User: The target is Sm protein F, a eukaryotic subunit of the Sm ring in spliceosomal particles. Where does my 63-residue minibinder sit on it?

Target sequence: MAQLPLNPKPFLNGLTGKPVMIKLKWGMEYKGYLVSVDGYMNMQLANSEEFIDGTFTGNLGEILIRCNNVLYIRGVEDEDDGEDASMNT

Starting binder: MRIEMFVVPNRDFYLLLAFVWEEPGRPPVILFYDFPKSDFPKSLSDEEVAEILKRRILPELLN

Predicted starting complex, target first:
Amino acid sequence: MAQLPLNPKPFLNGLTGKPVMIKLKWGMEYKGYLVSVDGYMNMQLANSEEFIDGTFTGNLGEILIRCNNVLYIRGVEDEDDGEDASMNT
Amino acid sequence: MRIEMFVVPNRDFYLLLAFVWEEPGRPPVILFYDFPKSDFPKSLSDEEVAEILKRRILPELLN
Repeated sequence: MAQLPLNPKPFLNGLTGKPVMIKLKWGMEYKGYLVSVDGYMNMQLANSEEFIDGTFTGNLGEILIRCNNVLYIRGVEDEDDGEDASMNT
Repeated sequence: MRIEMFVVPNRDFYLLLAFVWEEPGRPPVILFYDFPKSDFPKSLSDEEVAEILKRRILPELLN
């Protein structure tokens, strides 16, 4: 139990501007760039994509995700860094 | 495995965020849990509620 319980924003700042995947309680996932996080942990994504069961279902552009809908967030750093993702093939 | 938990009071609920690093240097998974403020006596401070919630959630993260 750490003594750093006061503010999660510094930890989230490490993800701002980076691609993340956000899983909602309702089963869908949104992949996009984390643009901002407000004081209530609501989040704005840019270039967002919707996935259901890992299957792409649509581009939604800029979206706001309210914190009460979120199950979890994870970074998608693995998707980009190791694939020579430069320009792709 | 490293775990850090934060409790963010909102208007009607407390939000607990659990940052879970399975490996150092990789991005964490961040888990969200909501708790209605009405479940807690008004005499408790936000810090006291945060400690209660962390004690409740930590065992679930560890199994």

Advisor: The binder's third strand pairs with the target strand containing Leu71 and Ile73. The rest of its sheet covers a largely nonpolar patch around target Pro8, Phe11, Leu12, Met41 and Cys67. All structures and binding effects here are computed, and would take experiments to confirm. Each variant is built on and compared with the baseline, the best design so far.

User: What happens with Glu4Asn and Phe32Leu in the binder?

Advisor: Glu4, on the first strand, touches target Phe11, while Phe32, on the third, packs against target Met43, Val70 and Ile73. The variant scores below the starting design. Leu32 keeps the backbone hydrogen bond to target Leu71 but loses Met43, and Asn4 only grazes target Phe11. Thinner packing at either position could be responsible.

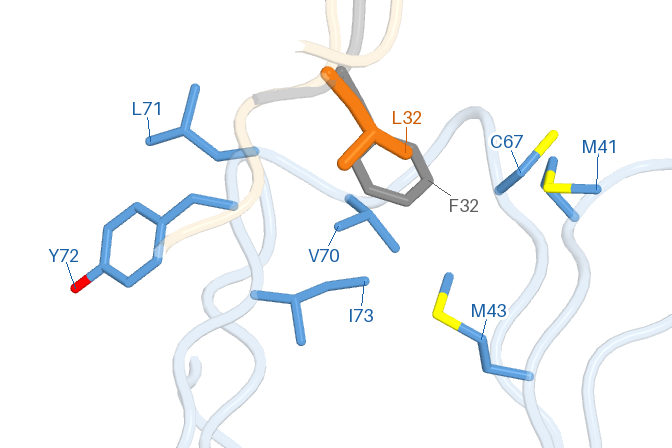
Phe32Leu near target Met43, Val70 and Ile73, with the old side chain gray, the new one orange and target residues blue. Dashes in these pictures mark polar contacts in a single prediction; only those that persist from model to model count as bonds in the text.

User: And Pro27Leu with Ile30Val?

Advisor: Pro27, in a loop, touches target Glu77, and Ile30 meets target Ile73 through both side chain and backbone. The pair outperforms the start in silico and becomes the baseline. Leu27 reaches target Leu15 and Lys18, while Val30 keeps the backbone bond and packs against target Leu12. The new nonpolar contacts may help, though neither mutation is tested alone.

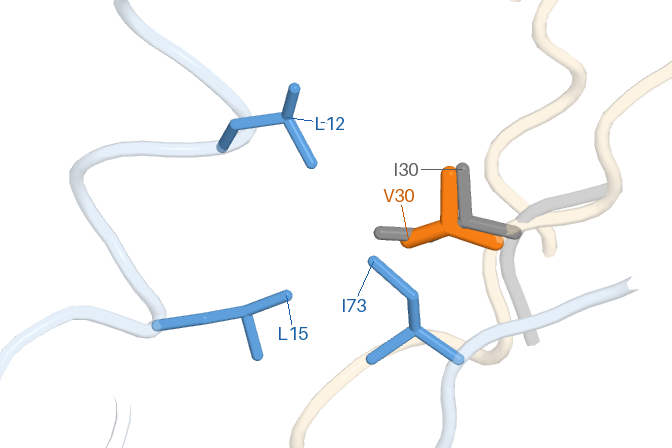
Ile30Val beside target Leu12, Leu15 and Ile73.

User: What does Asn10Gln do?

Advisor: Loop residue Asn10 just brushes target Tyr40. The mutation is expected to enhance affinity and is carried forward. Gln10 hydrogen-bonds to that tyrosine's backbone, probably because an extra methylene brings its amide within reach.

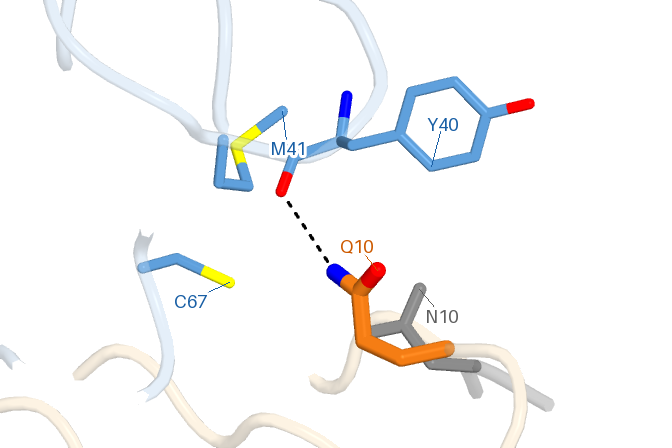
Asn10Gln with target Tyr40, Met41 and Cys67.

User: How about Leu15Met, Phe32Arg and Asp34Thr?

Advisor: Binder Leu15, on the second strand, covers target Met41 and Cys67. Phe32 sits among nonpolar side chains, and Asp34 forms a salt bridge with target Lys25. This variant scores far below the baseline. Met15 moves to target Tyr40, Arg32 hydrogen-bonds to the backbone of target Cys67, and both the salt bridge and Gln10's bond disappear. Placing a charge in greasy surroundings is one plausible cost among several.

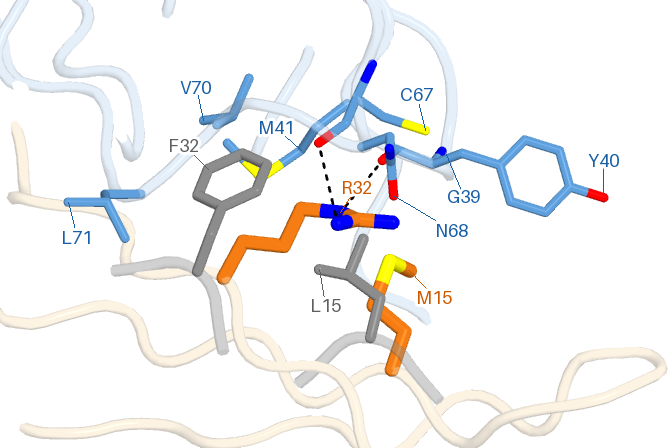
Phe32Arg and Leu15Met near target Tyr40, Met41 and Cys67.

User: What about Phe19Arg?

Advisor: Phe19, on the second strand, lies against target Pro8, Phe11 and Leu12. The swap is computed to be strongly unfavorable. Arg19 touches target Phe11 and bonds to its backbone but loses the other two partners. A hydrogen bond apparently cannot repay the lost packing and the cost of stripping water from a charge.

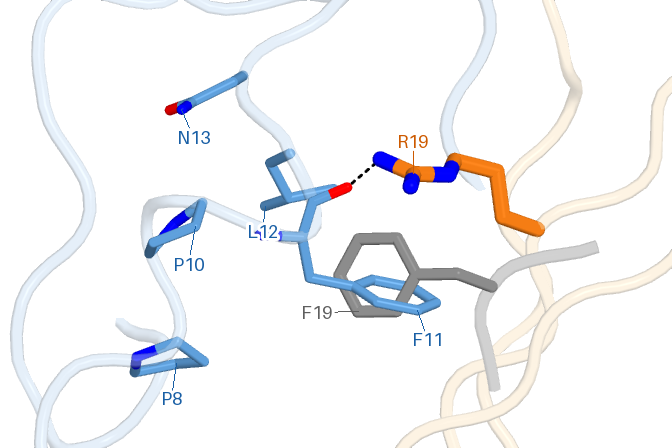
Phe19Arg beside target Pro8, Phe11 and Leu12.

User: And Phe32Gly?

Advisor: In this baseline, Phe32 contacts target Met43, Cys67, Val70 and Ile73. Glycine is expected to reduce affinity sharply. The backbone bond to target Leu71 survives, but the side-chain packing goes, as does Gln10's bond. Strand pairing alone seems insufficient, and flexible glycine may also weaken the strand.

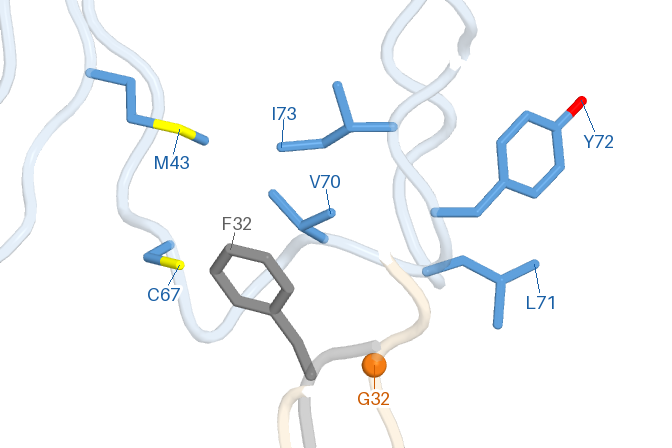
Phe32Gly among target Met43, Cys67, Val70 and Ile73.

User: How do Glu4Tyr, Arg11Glu and Leu31Lys fare?

Advisor: Glu4 touches target Phe11, loop residue Arg11 has no stable partner, and Leu31 rests on target Tyr72. The variant scores about level with the baseline, which stays. Tyr4 still meets target Phe11, Glu11 remains free, and Lys31 skims target Leu71 and Tyr72. These positions look tolerant, although opposing effects could cancel.

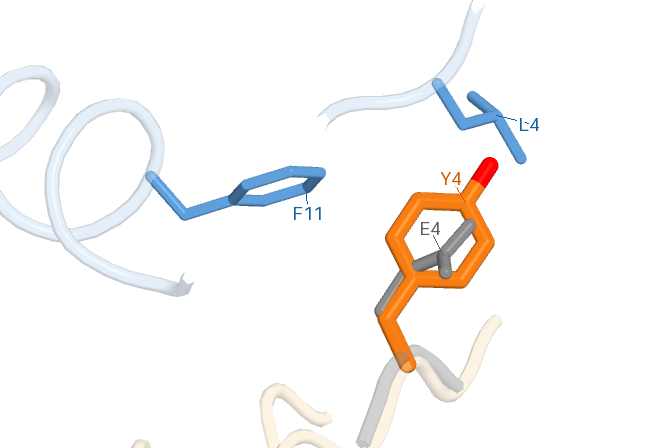
Glu4Tyr near target Leu4 and Phe11.

User: What comes of Leu17Phe?

Advisor: Leu17, on the second strand, contacts target Pro8 and Met41. The variant underperforms in silico. Phe17 keeps both partners, but binder Leu15 loses target Met41 and Gln10 loses its hydrogen bond. The larger ring may displace its neighbors.

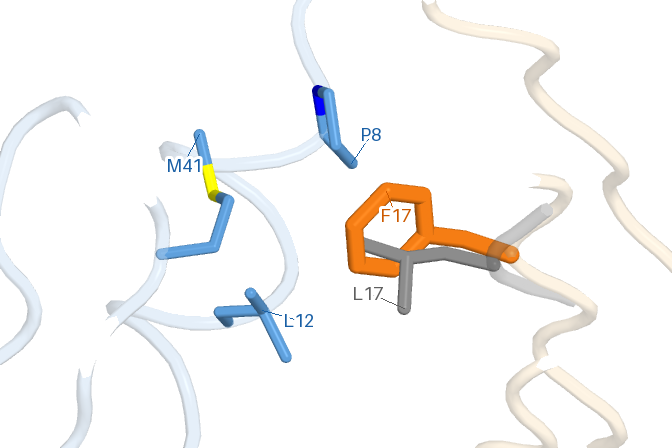
Leu17Phe with target Pro8, Leu12 and Met41.

User: What about Glu4Tyr alone?

Advisor: Glu4 lies against target Phe11, and its replacement is computed to be neutral. Tyr4 keeps that contact and adds target Leu4, so an extra contact need not bring a gain. The baseline stays.

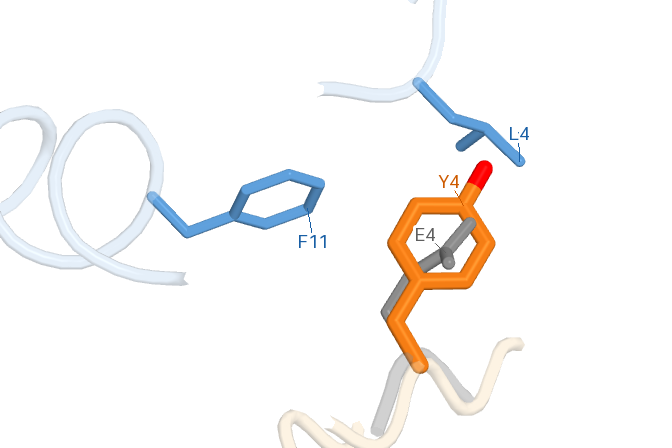
Glu4Tyr alongside target Leu4 and Phe11.

User: And Glu47Tyr?

Advisor: Glu47 is on the binder's helix, with no lasting target contact. Expected affinity is about unchanged. Tyr47 finds no partner either, which probably explains why.

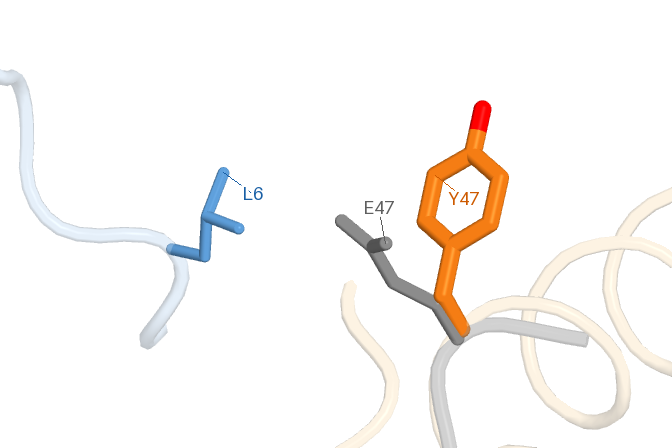
Glu47Tyr, with target Leu6 drawn.

User: What happens with Phe6Trp, Leu17Ile and Arg26Lys?

Advisor: Phe6, on the first strand, covers target Leu6, Asn7, Pro8 and Phe11. Leu17 touches target Pro8 and Met41, and loop residue Arg26 pairs with target Glu77. The combination is computed to be unfavorable. Trp6 loses target Leu6, Ile17 loses target Pro8, and Lys26 makes no salt bridge. Each swap is chemically conservative, yet any of these losses could matter.

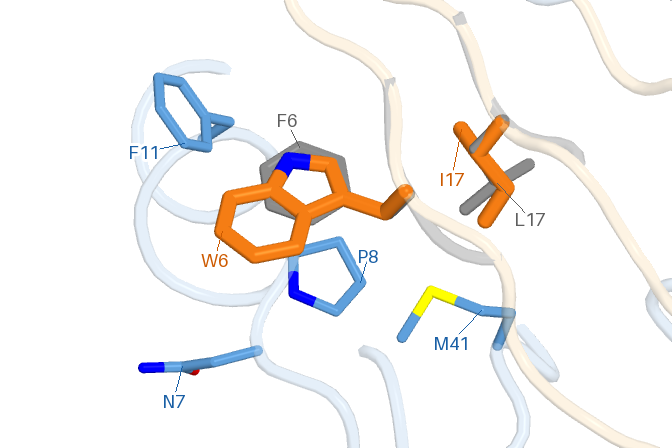
Phe6Trp and Leu17Ile near target Pro8, Phe11 and Met41, with the old binder laid onto the new pose.

User: How about Glu4Tyr, Phe6Ser and Phe19Leu?

Advisor: All three original residues touch target Phe11, and both rings also cover target Pro8. The variant scores above the baseline and replaces it. Tyr4 meets target Leu6, Ser6 keeps target Pro8, and Leu19 contacts target Leu6, Pro8 and Phe11. Binder Pro28 also reaches target Phe11, though Arg26's salt bridge is lost. Smaller side chains may let the target's N-terminal segment settle better. Glu4Tyr is neutral alone, which points to the other mutations or to the combination.

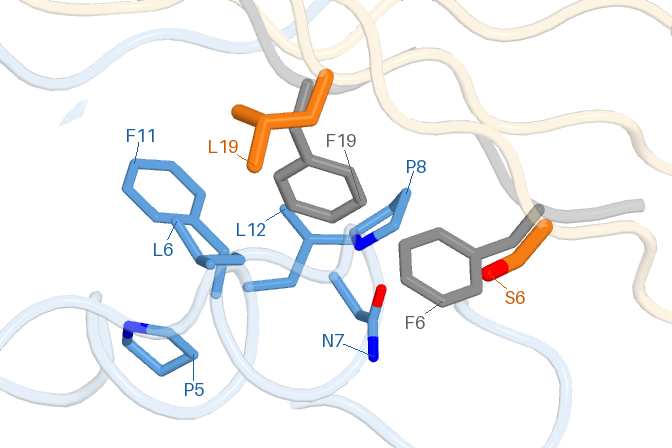
Phe19Leu and Phe6Ser beside target Leu6, Pro8 and Phe11.

User: What does Leu31Lys do by itself?

Advisor: Leu31, on the pairing strand, rests on target Tyr72. The variant matches the baseline in silico and is not kept. Lys31 only grazes target Leu71 and Tyr72, suggesting that the leucine's packing contributes little.

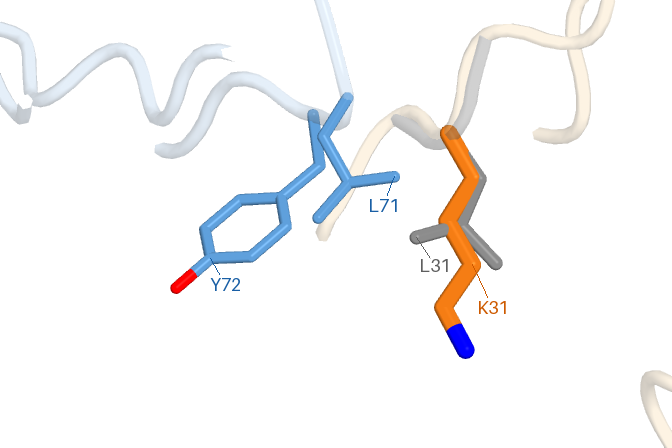
Leu31Lys next to target Leu71 and Tyr72.

User: And Leu19Tyr, Leu31Tyr and Arg55Ile?

Advisor: Leu19 contacts target Leu6, Pro8 and Phe11, Leu31 touches target Tyr72, and helix residue Arg55 has no regular partner. This set underperforms badly in silico. Tyr19 hydrogen-bonds to the backbone of target Phe11 and Leu12, the pose shifts, and binder Tyr4, Ser6 and Val8 lose contacts. Tyr31 keeps its partner and Ile55 has none, so suspicion falls on the larger, polar-tipped residue at 19, without proof.

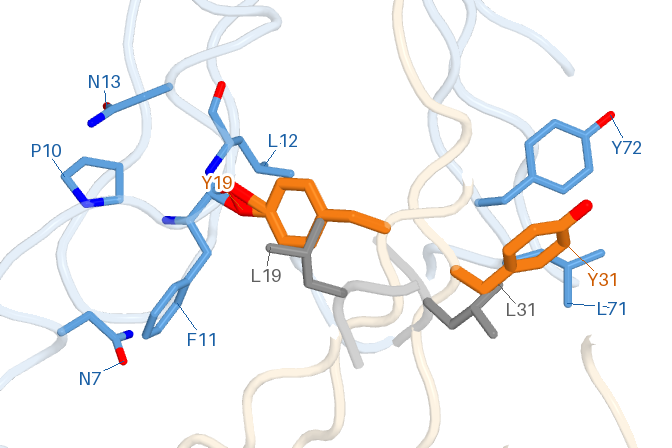
Leu19Tyr and Leu31Tyr with target Phe11, Leu12 and Tyr72.

User: What about Tyr4Trp, Phe13Tyr and Leu31Ala?

Advisor: Tyr4 touches target Leu6, Phe13 on the second strand covers target Cys67 and Asn68, and Leu31 meets target Tyr72. Together the mutations are expected to reduce affinity greatly. Trp4 holds its contact, while Tyr13 and Ala31 hardly reach theirs. Since position 31 tolerates lysine, the added hydroxyl at 13 is a reasonable suspect, but its effect is not isolated.

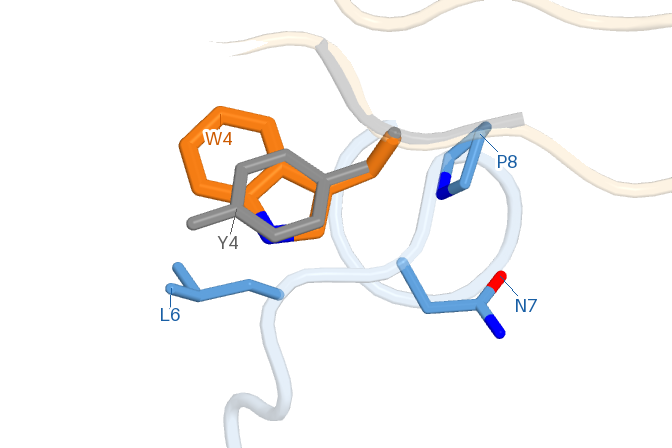
Tyr4Trp near target Leu6, Asn7 and Pro8.

User: How does Lys42Pro fare?

Advisor: Lys42 lies in a loop off the interface. The mutation is computed to be neutral and is left behind. Pro42 also makes no stable contact, and the loop seems to accept its rigidity.

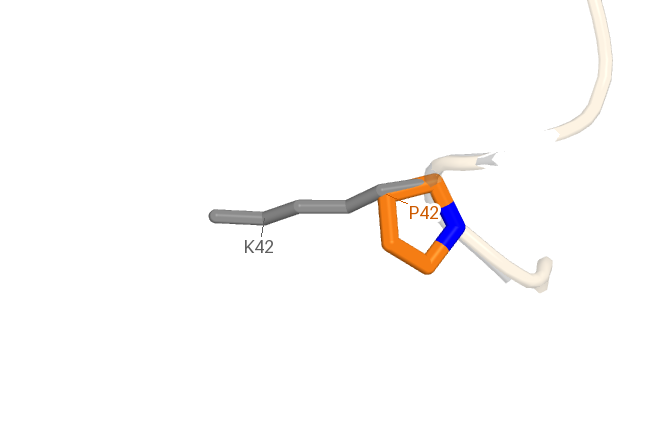
Lys42Pro, with no target residue near enough to draw.

User: And Tyr4Val with Val30Trp?

Advisor: Tyr4 touches target Leu6, while Val30 nestles against target Phe11, Leu12 and Ile73. The pair scores far below the baseline. Val4 loses contact, and Trp30 adds target Leu15, but the pose shifts and binder Ser6, Val8 and Gln10 lose packing. The bulky indole may lever the sheet away, though the shorter residue at 4 could contribute.

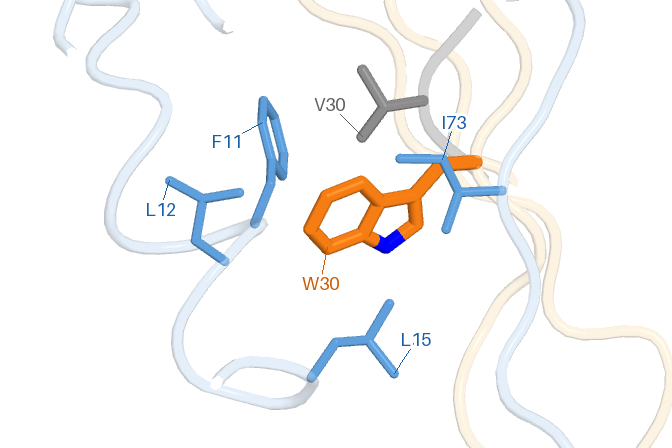
Val30Trp among target Phe11, Leu12, Leu15 and Ile73.

User: What does Val8Ile do?

Advisor: Val8, on the first strand, touches target Lys9. The variant scores on a par with the baseline, which stands. Ile8 contacts target Met41 instead, perhaps an even trade.

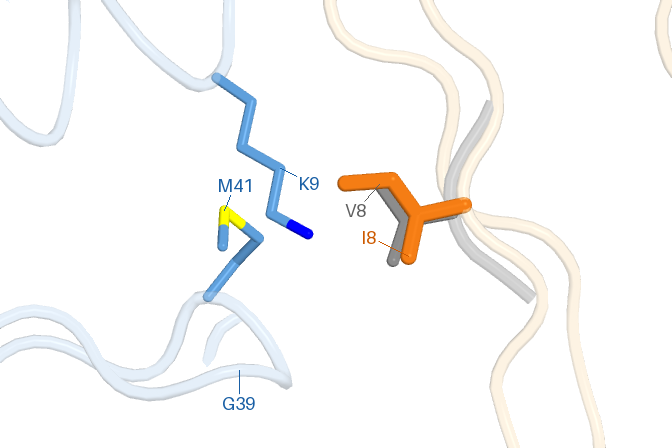
Val8Ile near target Lys9, Gly39 and Met41.

User: How about Val8Arg, Leu15Ile and Phe32Gln?

Advisor: Val8 touches target Lys9, binder Leu15 covers target Met41 and Cys67, and Phe32 contacts target Leu12, Met43, Cys67, Val70 and Ile73. The combination is computed to be highly unfavorable. No reliable pose emerges, so contacts cannot explain the result, although it agrees with the other variants that replace Phe32.

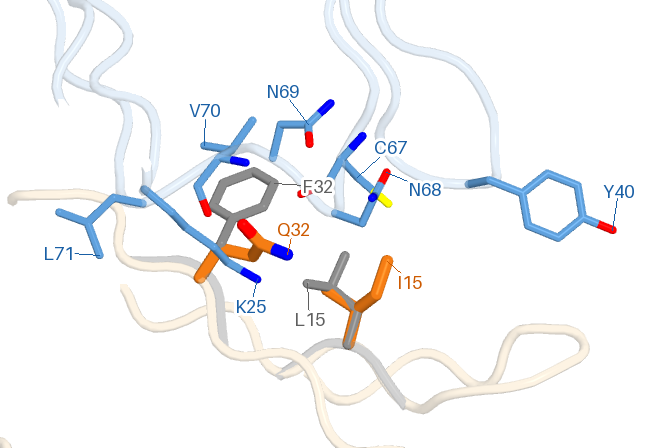
Phe32Gln and Leu15Ile near target Tyr40, Cys67 and Val70, with the variant laid onto the earlier design's pose.

User: Which design is best overall?

Advisor: The one carrying Glu4Tyr, Phe6Ser, Asn10Gln, Phe19Leu, Pro27Leu and Ile30Val. It far outperforms the start in silico, and its interface is confidently predicted.

Final binder: MRIYMSVVPQRDFYLLLALVWEEPGRLPVVLFYDFPKSDFPKSLSDEEVAEILKRRILPELLN

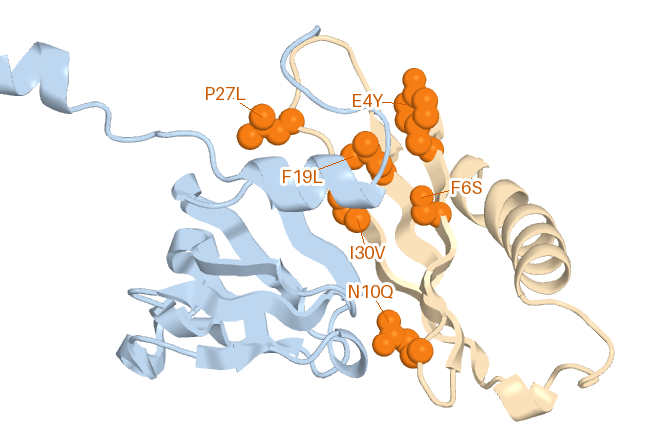
The final complex, with the target pale blue, the binder pale orange and side chains that differ from the start as orange spheres.

User: What does this target want from a binder?

Advisor: The predictions favor strand pairing backed by well-fitted nonpolar side chains. Binder positions 30 and 32 make backbone bonds to target Ile73 and Leu71. Phe32 fills the surface around target Met43, Cys67 and Val70, and every variant replacing it scores lower. Nearby, moderate size is preferred: binder Leu17, Leu19 and Val30 together cover target Pro8, Phe11 and Leu12, with a small serine at binder position 6.

At the rim, the predictions favor Gln10, which reaches the backbone of target Tyr40. Binder Phe13 and Leu15 over target Cys67, and Asp34 opposite target Lys25, seem worth keeping, though they change only alongside other mutations. Binder positions 8, 31, 42 and 47 each tolerate a single swap.

The predictions argue against shrinking Phe32 or making it polar, against arginine at 19, and against phenylalanine at 17. Less directly, they also discourage tyrosine at 19 and tryptophan at 30, where new local contacts come with a shifted pose and lost packing elsewhere.